# Edits to a minibinder against a Micrococcales nitroreductase

The target is a nitroreductase from Micrococcales.

Target sequence: MPMSKRAVEAARRVNPYVLKFSGRLPPWATVHHVGRSTGRHYATPVVAFAGREPLEVAPGNPVTPSDASDVLVVVPLPWGADVDWFANLQSAGRGRLTRRSTEYRVDRVRVVGADEAARVLRGPARALVRISRVRQLMVGRLTAA

Starting binder sequence: PKEMFALFEPLFKAMAKDDAEGRRLLQEAIDVADASDGTPDDYAKIIIAFSRLYTHLEKLMGTTN

In silico complex, binder last:
């Protein structure tokens, strides 16, 4: 479903007051991104869930070389992957995300379907992703900013 | 934020079916979304109401994401 003109304009003009809450109150987060054409910095409120890559159960599986449990972020894309904030993240290959009052770097972003996204989530986030009609979600890696 | 809440509203209804506090929080979020004029204050109220509902459901399920 395409965004309405009003919703797009509101997202572009999001008052710092709104962003204060989106960066603090789960499941909301604020994505900080740089316009791929303008070079300007933008901030967009999104719903973001944290998850971890499930461990592979395979014979002889070596210990992953690092913390294979890197924190992953899952962001629903109900309007698809063509929205500006996601395109900006893909173009830059990275961005920043504020969640639960903590700022993170986000990288290795990719689009996945609901089944893959749900596998890295638990609790109500997993249920919401599995039952929702959202077909595309972003998965990215969160690291300390 | 109003659009994100609308996307998940039917799922929240199903998850809160047998939980009176969940239903109360859901109704509050619906009322806030319906009253919204799209102003920054209205969007903040939606974010807060959504967060209260989601956090309640996390507590019931014993997980945190």
């Amino acid at each position: 479903m395409p965004m309405s003109k009003r919703a797009v304009e509101a997202a572009r003009r999001v008052n710092p007051y709104v962003l204060k809450f989106s960066g603090r109150l789960p499941p909301w987060a604020t994505v900080h991104h740089v316009g791929r054409s303008t070079g300007r910095h933008y901030a967009t409120p999104v719903v973001a869930f944290a998850g971890r890559e499930p461990l592979e159960v395979a014979p002889g599986n070596p210990v992953t070389p690092s913390d294979a449990s890197d924190v992953l972020v899952v962001v629903p894309l109900p309007w698809g992957a063509d929205v500006d904030w996601f395109a900006n993240l893909q173009s830059a290959g990275r961005g920043r995300l504020t969640r639960r009052s903590t700022e993170y770097r986000v990288d290795r972003v990719r689009v996945v379907g609901a089944d893959e996204a749900a596998r890295v989530l638990r609790g109500p986030a997993r249920a919401l992703v599995r039952i929702s009609r959202v077909r595309q979600l972003m998965v990215g890696r969160l690291t300390a900013a | 934020p109003k659009e994100m809440f609308a996307l998940f509203e039917p799922l929240f209804k199903a998850m809160a079916k047998d939980d009176a506090e969940g239903r109360r929080l859901l109704q509050e979020a619906i009322d806030v979304a319906d009253a919204s004029d799209g102003t920054p204050d209205d969007y903040a109220k939606i974010i807060i109401a959504f967060s209260r509902l989601y956090t309640h459901l996390e507590k019931l399920m014993g997980t945190t994401n």

None of these binders has been made or tested, so all structures and effects on binding are computed predictions.

## Met4 to Ile and Asn65 to Gln

The binder's Met4, in helix 1, rests on the target's Trp28, Val47 and Pro78, while its C-terminal Asn65 hydrogen-bonds with target residues Ala50, Arg99 and Arg100. Changing them to Ile and Gln leaves the modelled interaction about level, and the starting sequence remains the working design.

Ile4 no longer reaches Pro78, Gln65 has no lasting partner, and the binder's Thr63 leaves the target's Gly123. This suggests that the tail's hydrogen bonds contribute little.

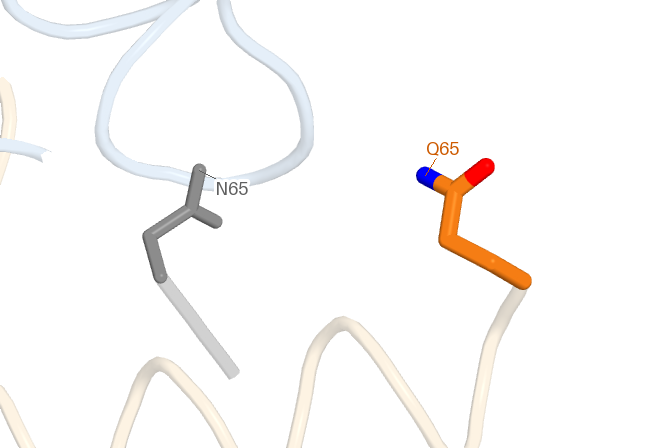
Asn65 to Gln, with the old binder overlaid on the new pose and no target residue near enough to draw; close-ups show old side chains gray, new ones orange and target residues blue. Only one of the repeated predictions is pictured each time, with dashes for its possible hydrogen bonds; the text follows the consensus of the predictions, so the two can differ.

## Phe8 to Tyr

Phe8, in the binder's helix 1, lies against the target's Leu128 and Ser132. Tyr is predicted to be tolerated here without benefit, and is not kept. Its ring has the same partners, and the binder's Met4 gains the target's Trp79. The added hydroxyl seems to fit without doing useful work.

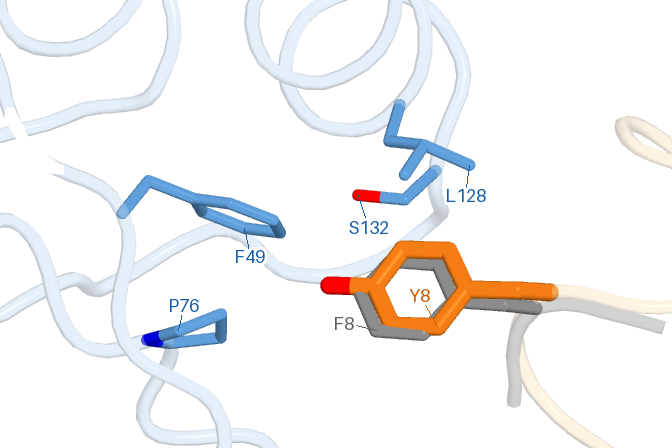
Phe8 to Tyr, with target residues Phe49, Pro76, Leu128 and Ser132.

## Leu11 to Ala

Further along helix 1, the binder's Leu11 meets Leu128 and Ile131 on a target helix. When it is shortened to Ala, the modelled interaction gets much stronger, and this candidate becomes the working design.

Ala11 still touches both residues, and the binder's Phe8 now reaches the target's Pro76. Leucine may be too bulky for this spot, whereas a methyl group could let the helices settle together while keeping the contact nonpolar.

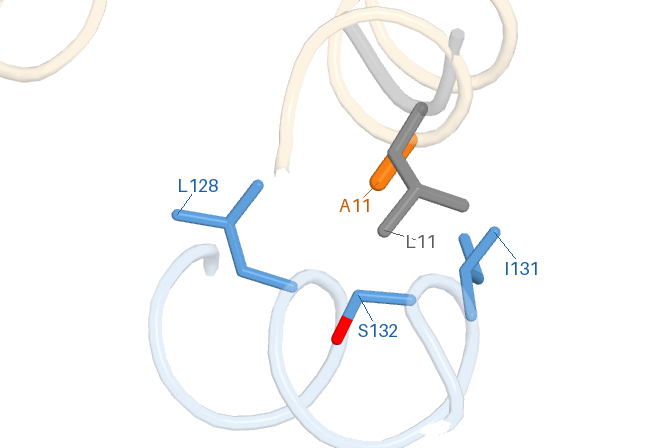
Leu11 to Ala, beside the target's Leu128, Ile131 and Ser132.

## Leu7 to Phe and Tyr43 to Asn

This candidate changes the binder's Leu7, which touches the target's Pro78 and Val134 from helix 1, to Phe, and Tyr43, which touches the target's Val18 from helix 3, to Asn. It is superior by the score, and both edits are carried forward.

Phe7 keeps its predecessor's partners and adds the target's Ser132, while Asn43 stays on Val18. The binder's Met4 also gains the target's Trp79, and its Ala14 and Met15 gain the target's Ile131. The ring plausibly fills the space between the target loops better, but neither edit is tried alone.

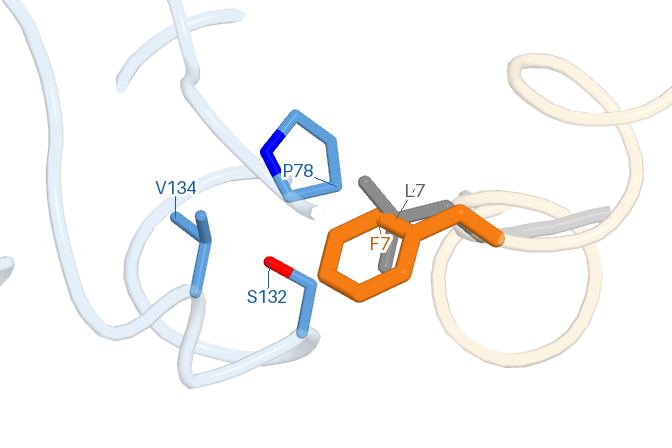
Leu7 to Phe, with the target's Pro78, Ser132 and Val134.

## Phe50 to Glu and Ser51 to Arg

In the binder's helix 3, Phe50 covers the target's Pro27, Trp28 and Val47, and Ser51 touches the target's Leu25 and hydrogen-bonds to its Pro26 backbone. Replacing them with Glu and Arg is predicted to be damaging, so neither edit is kept.

Glu50 hydrogen-bonds to Trp28 but loses Val47, while Arg51 preserves the serine's contacts. Other binder residues let go: Pro40 of the target's Asn15, Ile48 of Leu25, and Ile47 of its backbone hydrogen bond to Trp28. A charge on this nonpolar patch is a likely cost, though the bulk of Arg51 may also matter.

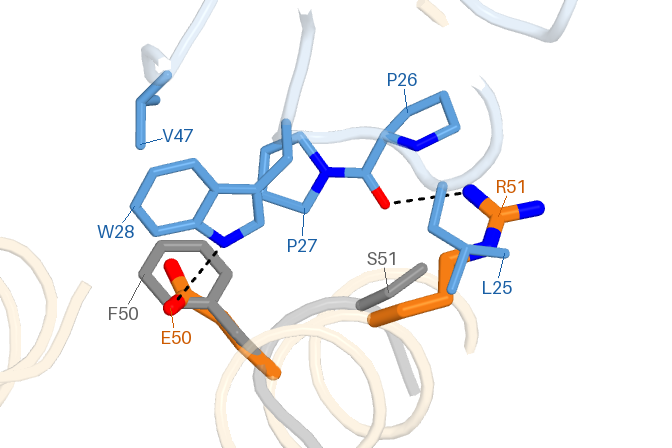
Phe50 to Glu and Ser51 to Arg, with target residues Leu25, Pro26, Pro27, Trp28 and Val47.

## Pro40 to His

The binder's Pro40 sits at the beginning of helix 3, against Asn15 in a target loop. With His in its place the modelled interaction gets weaker, and the working design keeps Pro. His40 still touches Asn15, so the contacts do not explain the loss. Proline often suits the first turn of a helix, and its rigidity may be what counts.

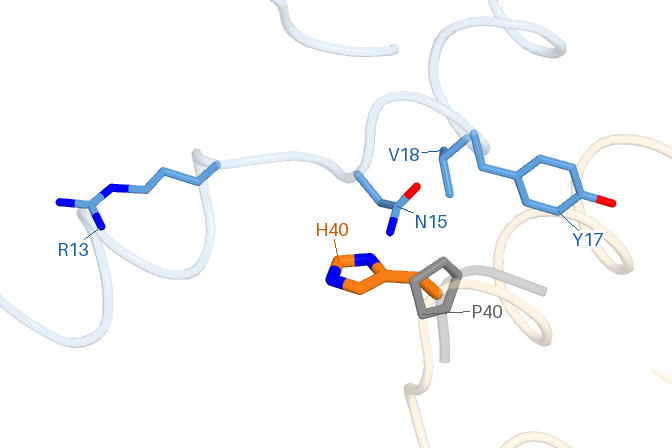
Pro40 to His, near the target's Arg13, Asn15, Tyr17 and Val18.

## Phe7 to Arg and Pro40 to Gln

Here Arg replaces the binder's Phe7, which lies on the target's Pro78, Ser132 and Val134, and Gln replaces Pro40, next to the target's Asn15. The candidate is inferior by the score and is set aside.

Arg7 trades Ser132 for a hydrogen bond to the backbone of the target's Arg133, and Gln40 adds the target's Val18. The binder's Phe8 gains Val134, but its Ala14 and Met15 lose the target's Ile131. The new contacts apparently fail to make up for removing the aromatic ring, the proline, or both.

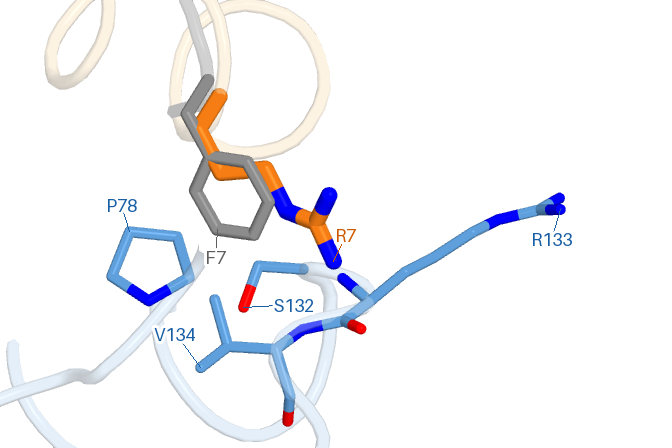
Phe7 to Arg, with target residues Pro78, Ser132, Arg133 and Val134.

## Pro40 to Tyr and Thr63 to Lys

The binder's Pro40, on the target's Asn15, becomes Tyr, and Thr63, a tail residue on the target's Gly123, becomes Lys. The modelled interaction gets much weaker, and both edits are dropped.

Tyr40 stays against Asn15 and adds a hydrogen bond to it through its backbone. Lys63 has no stable contact, and the binder's Leu57 leaves the target's Pro124. This fits a preference for proline at position 40, although the size of the loss cannot be assigned to either edit.

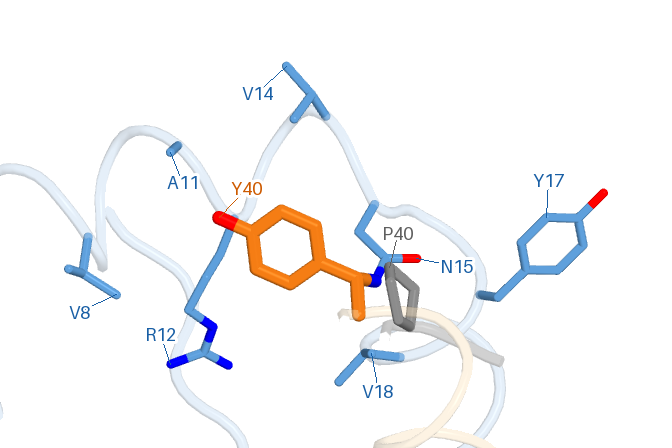
Pro40 to Tyr, among target residues including Val14, Asn15, Tyr17 and Val18.

## Met15 to Leu

Met15, in the binder's helix 1, spans the target's Pro124, Ala127, Leu128 and Ile131. The Leu candidate is about equal by the score, so Met stays. Leu15 loses Pro124 and holds the rest, which suggests that a shorter hydrophobic side chain covers this helix face adequately.

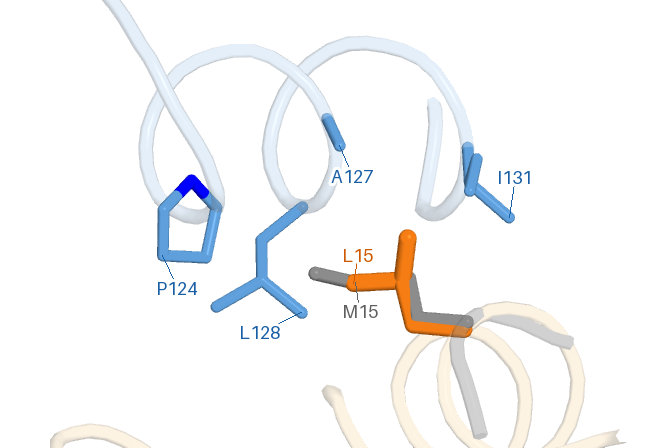
Met15 to Leu, with the target's Pro124, Ala127, Leu128 and Ile131.

## Pro1 to Ala and Phe12 to Ser

The binder's N-terminal Pro1 leans on the target's Trp28, and Phe12, in helix 1, on the target's Leu128. Changing them to Ala and Ser is predicted to be severely damaging, and the working design is unchanged.

Neither new residue keeps a consistent contact, and the binder adopts a different pose. Losing the large Phe12 ring may unseat helix 1 or loosen the binder's own fold, but the edit at position 1 could contribute.

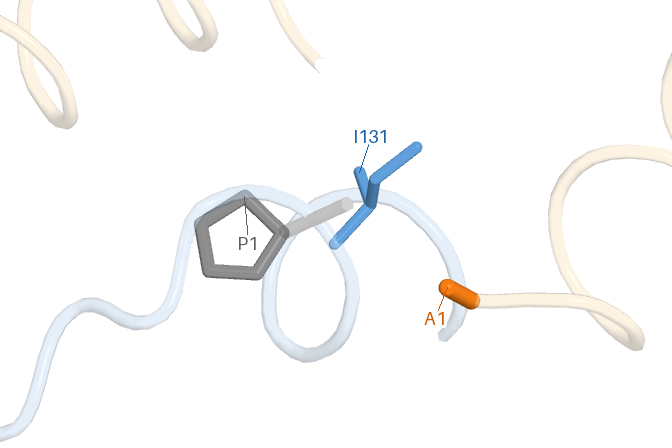
Pro1 to Ala, with the old binder overlaid on the new pose and the target's Ile131 drawn.

## Glu3 to Phe and Phe50 to Arg

In this candidate, Phe replaces the binder's Glu3, a helix 1 residue beside the target's Trp79, and Arg replaces Phe50, over the target's Pro27, Trp28 and Val47. By the score it is far inferior, and it is discarded.

The binder cannot be placed reliably on the target, so there are no new contacts to interpret. As with Glu, a charge at position 50 probably suits the nonpolar patch poorly, though the effect of Phe3 is unknown.

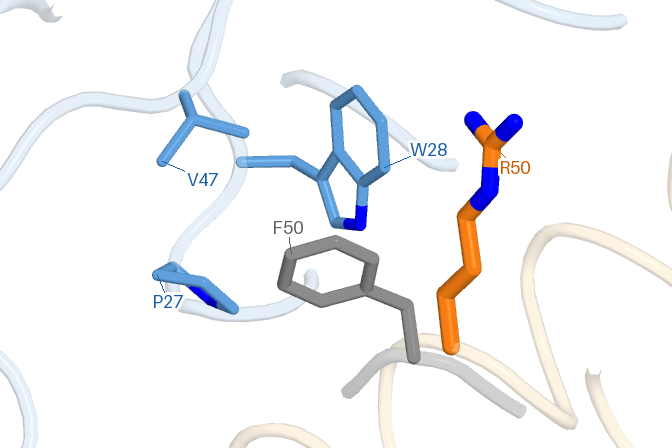
Phe50 to Arg, overlaid on the earlier design's pose, with the target's Pro27, Trp28 and Val47.

## Ile47 to Leu

From helix 3, the binder's Ile47 nestles among the target's Phe21, Ser22, Leu25 and Trp28, and its backbone hydrogen-bonds to Trp28. Switching to Leu hardly moves the modelled interaction, and Ile is retained. Leu47 loses only Leu25, so hydrophobic bulk seems more important here than where the side chain branches.

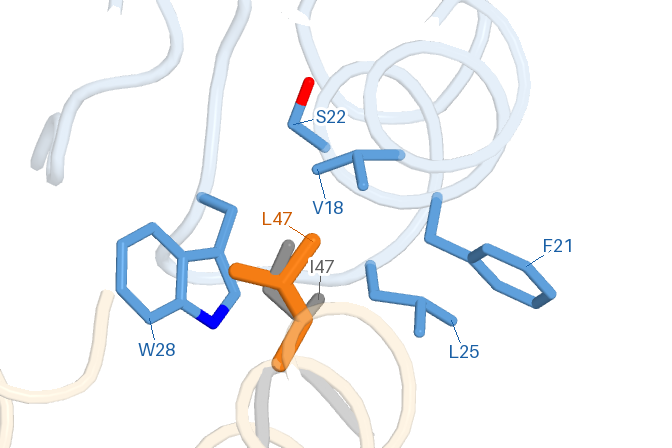
Ile47 to Leu, with target residues Val18, Phe21, Ser22, Leu25 and Trp28.

## Phe8 to Tyr and Glu58 to Leu

The binder's Phe8, now touching the target's Pro76, Leu128 and Ser132, becomes Tyr. Glu58 in helix 3, which forms a salt bridge with the target's Arg100 and touches its Pro124, becomes Leu. Together they weaken the modelled interaction and are not adopted.

Tyr8 keeps the same neighbours, and Leu58 retains Pro124 without the salt bridge. The binder's Met4, Ala11 and Ala14 lose the target's Pro78, Leu128 and Ile131, respectively. The missing charge pair is a plausible cause, since Tyr8 alone is neutral earlier. That comparison predates Ala11 and Phe7, however, and the hydroxyl may now fit less easily.

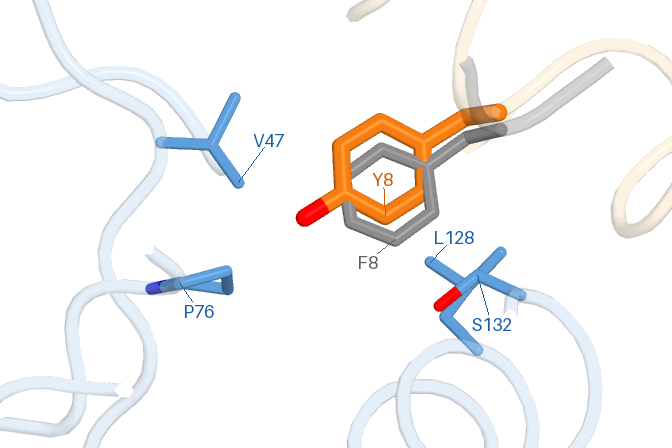
Phe8 to Tyr, with the target's Val47, Pro76, Leu128 and Ser132.

## Met61 to Glu

Late in helix 3, the binder's Met61 lies over the target's Gly123 and Pro124. Glu is predicted to be tolerated, with no gain, so the working design keeps Met. Glu61 touches the same residues, although the binder's Thr63 slips off Gly123. This edge of the interface is probably open enough for the charge to stay in water.

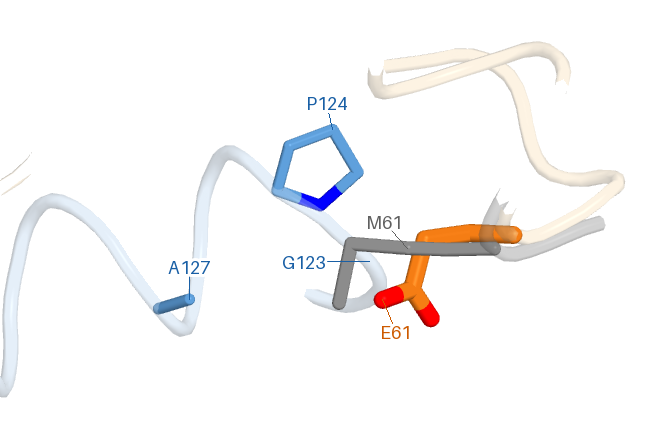
Met61 to Glu, near target residues Gly123, Pro124 and Ala127.

## Leu57 to Arg

The binder's Leu57, also in helix 3, contacts the target's Pro124. With Arg there, the candidate roughly ties with the working design by the score and is not taken forward. Arg57 still meets Pro124, while the binder's Ala14 loses the target's Ile131. The nonpolar stem of arginine may stand in for leucine.

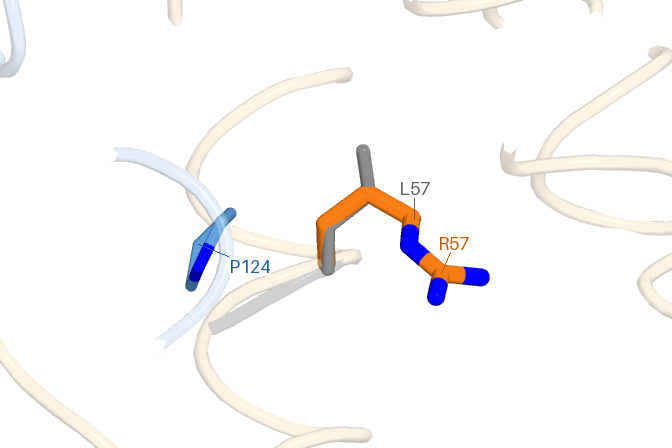
Leu57 to Arg, beside the target's Pro124.

## Pro1 to Met and Asp41 to Glu

Met replaces the binder's Pro1, which rests on the target's Trp28, and Glu replaces Asp41, a helix 3 residue that only grazes the target's Tyr17. The pair is predicted to be advantageous, and both enter the working design.

Met1 keeps Trp28 and extends to the target's Pro45, while Glu41 remains at the fringe of Tyr17. The longer nonpolar reach of methionine is the more visible explanation, but Glu41 might help too, perhaps by favoring the helix.

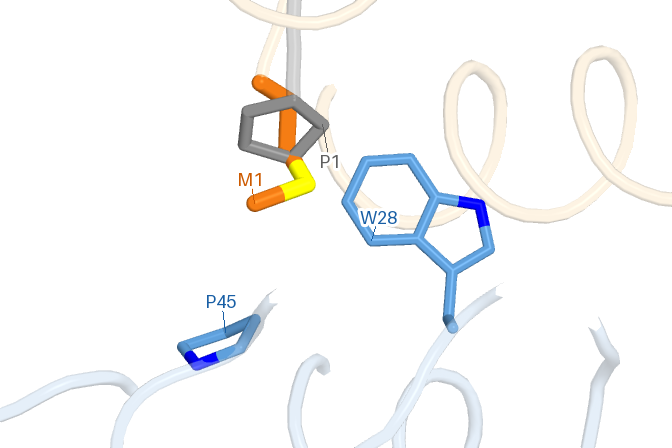
Pro1 to Met, with the target's Trp28 and Pro45.

## Phe7 to Asp and Phe50 to Asn

In the working design, Phe7 sits on the target's Pro78 and Val134, and Phe50 on the target's Pro27 and Trp28. Turning them into Asp and Asn makes the modelled interaction much weaker, so both rings stay.

Asp7 only skims the target, and Asn50 holds Trp28 alone. The binder's Tyr54 gains the target's Pro26, but its Glu3, Ala11 and Met15 lose the target's Trp79, Ser132 and Ile131, respectively. Short polar side chains probably cover these nonpolar surfaces poorly, though the two effects cannot be separated.

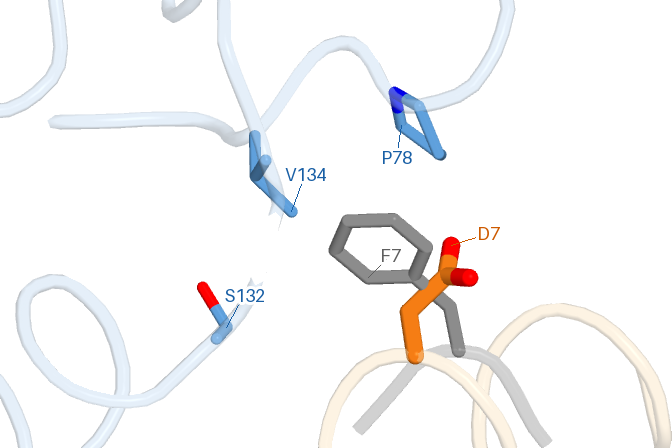
Phe7 to Asp, with target residues Pro78, Ser132 and Val134.

## The resulting design and what the target wants

The best design overall carries Pro1 to Met, Leu7 to Phe, Leu11 to Ala, Asp41 to Glu and Tyr43 to Asn. It is far superior to the start by the score, and its interface is predicted with confidence.

Final binder sequence: MKEMFAFFEPAFKAMAKDDAEGRRLLQEAIDVADASDGTPEDNAKIIIAFSRLYTHLEKLMGTTN

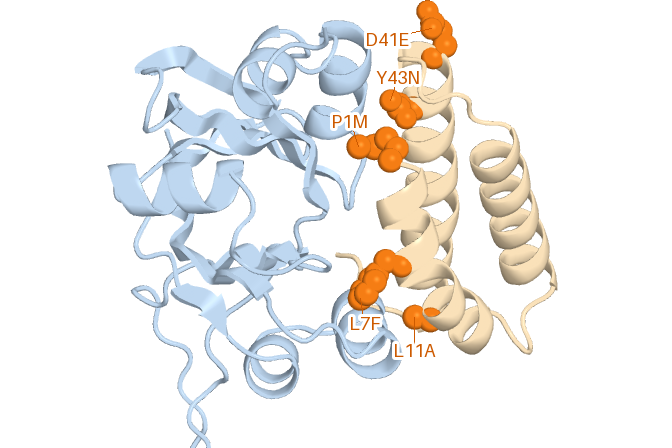
The whole final complex, with the target pale blue, the binder pale orange and side chains that differ from the start as orange spheres.

The predictions favor a largely nonpolar face built from binder helices 1 and 3. On helix 1, the clearest preference is for small Ala over Leu at position 11, facing the target's Leu128 and Ile131. Larger hydrophobic residues surround it: Phe7 on the target's Pro78 and Val134, Phe8 and Phe12 on its Leu128, and Met or Leu at position 15. Met1 and Met4 extend this face to the target's Trp28.

On helix 3, they favor Pro at position 40, Ile or Leu at 47, and Phe at 50, over the target's Pro27 and Trp28. Binder residues Ser51 and Glu58 supply polar links to the target's Pro26 backbone and Arg100, and appear worth keeping. Position 57 accepts Arg and position 61 accepts Glu.

The predictions argue against replacing the binder's Pro40 or restoring bulk at position 11. On the less direct evidence of paired edits, they also disfavor charged or small polar residues at binder positions 7, 12 and 50, even where these offer a new hydrogen bond.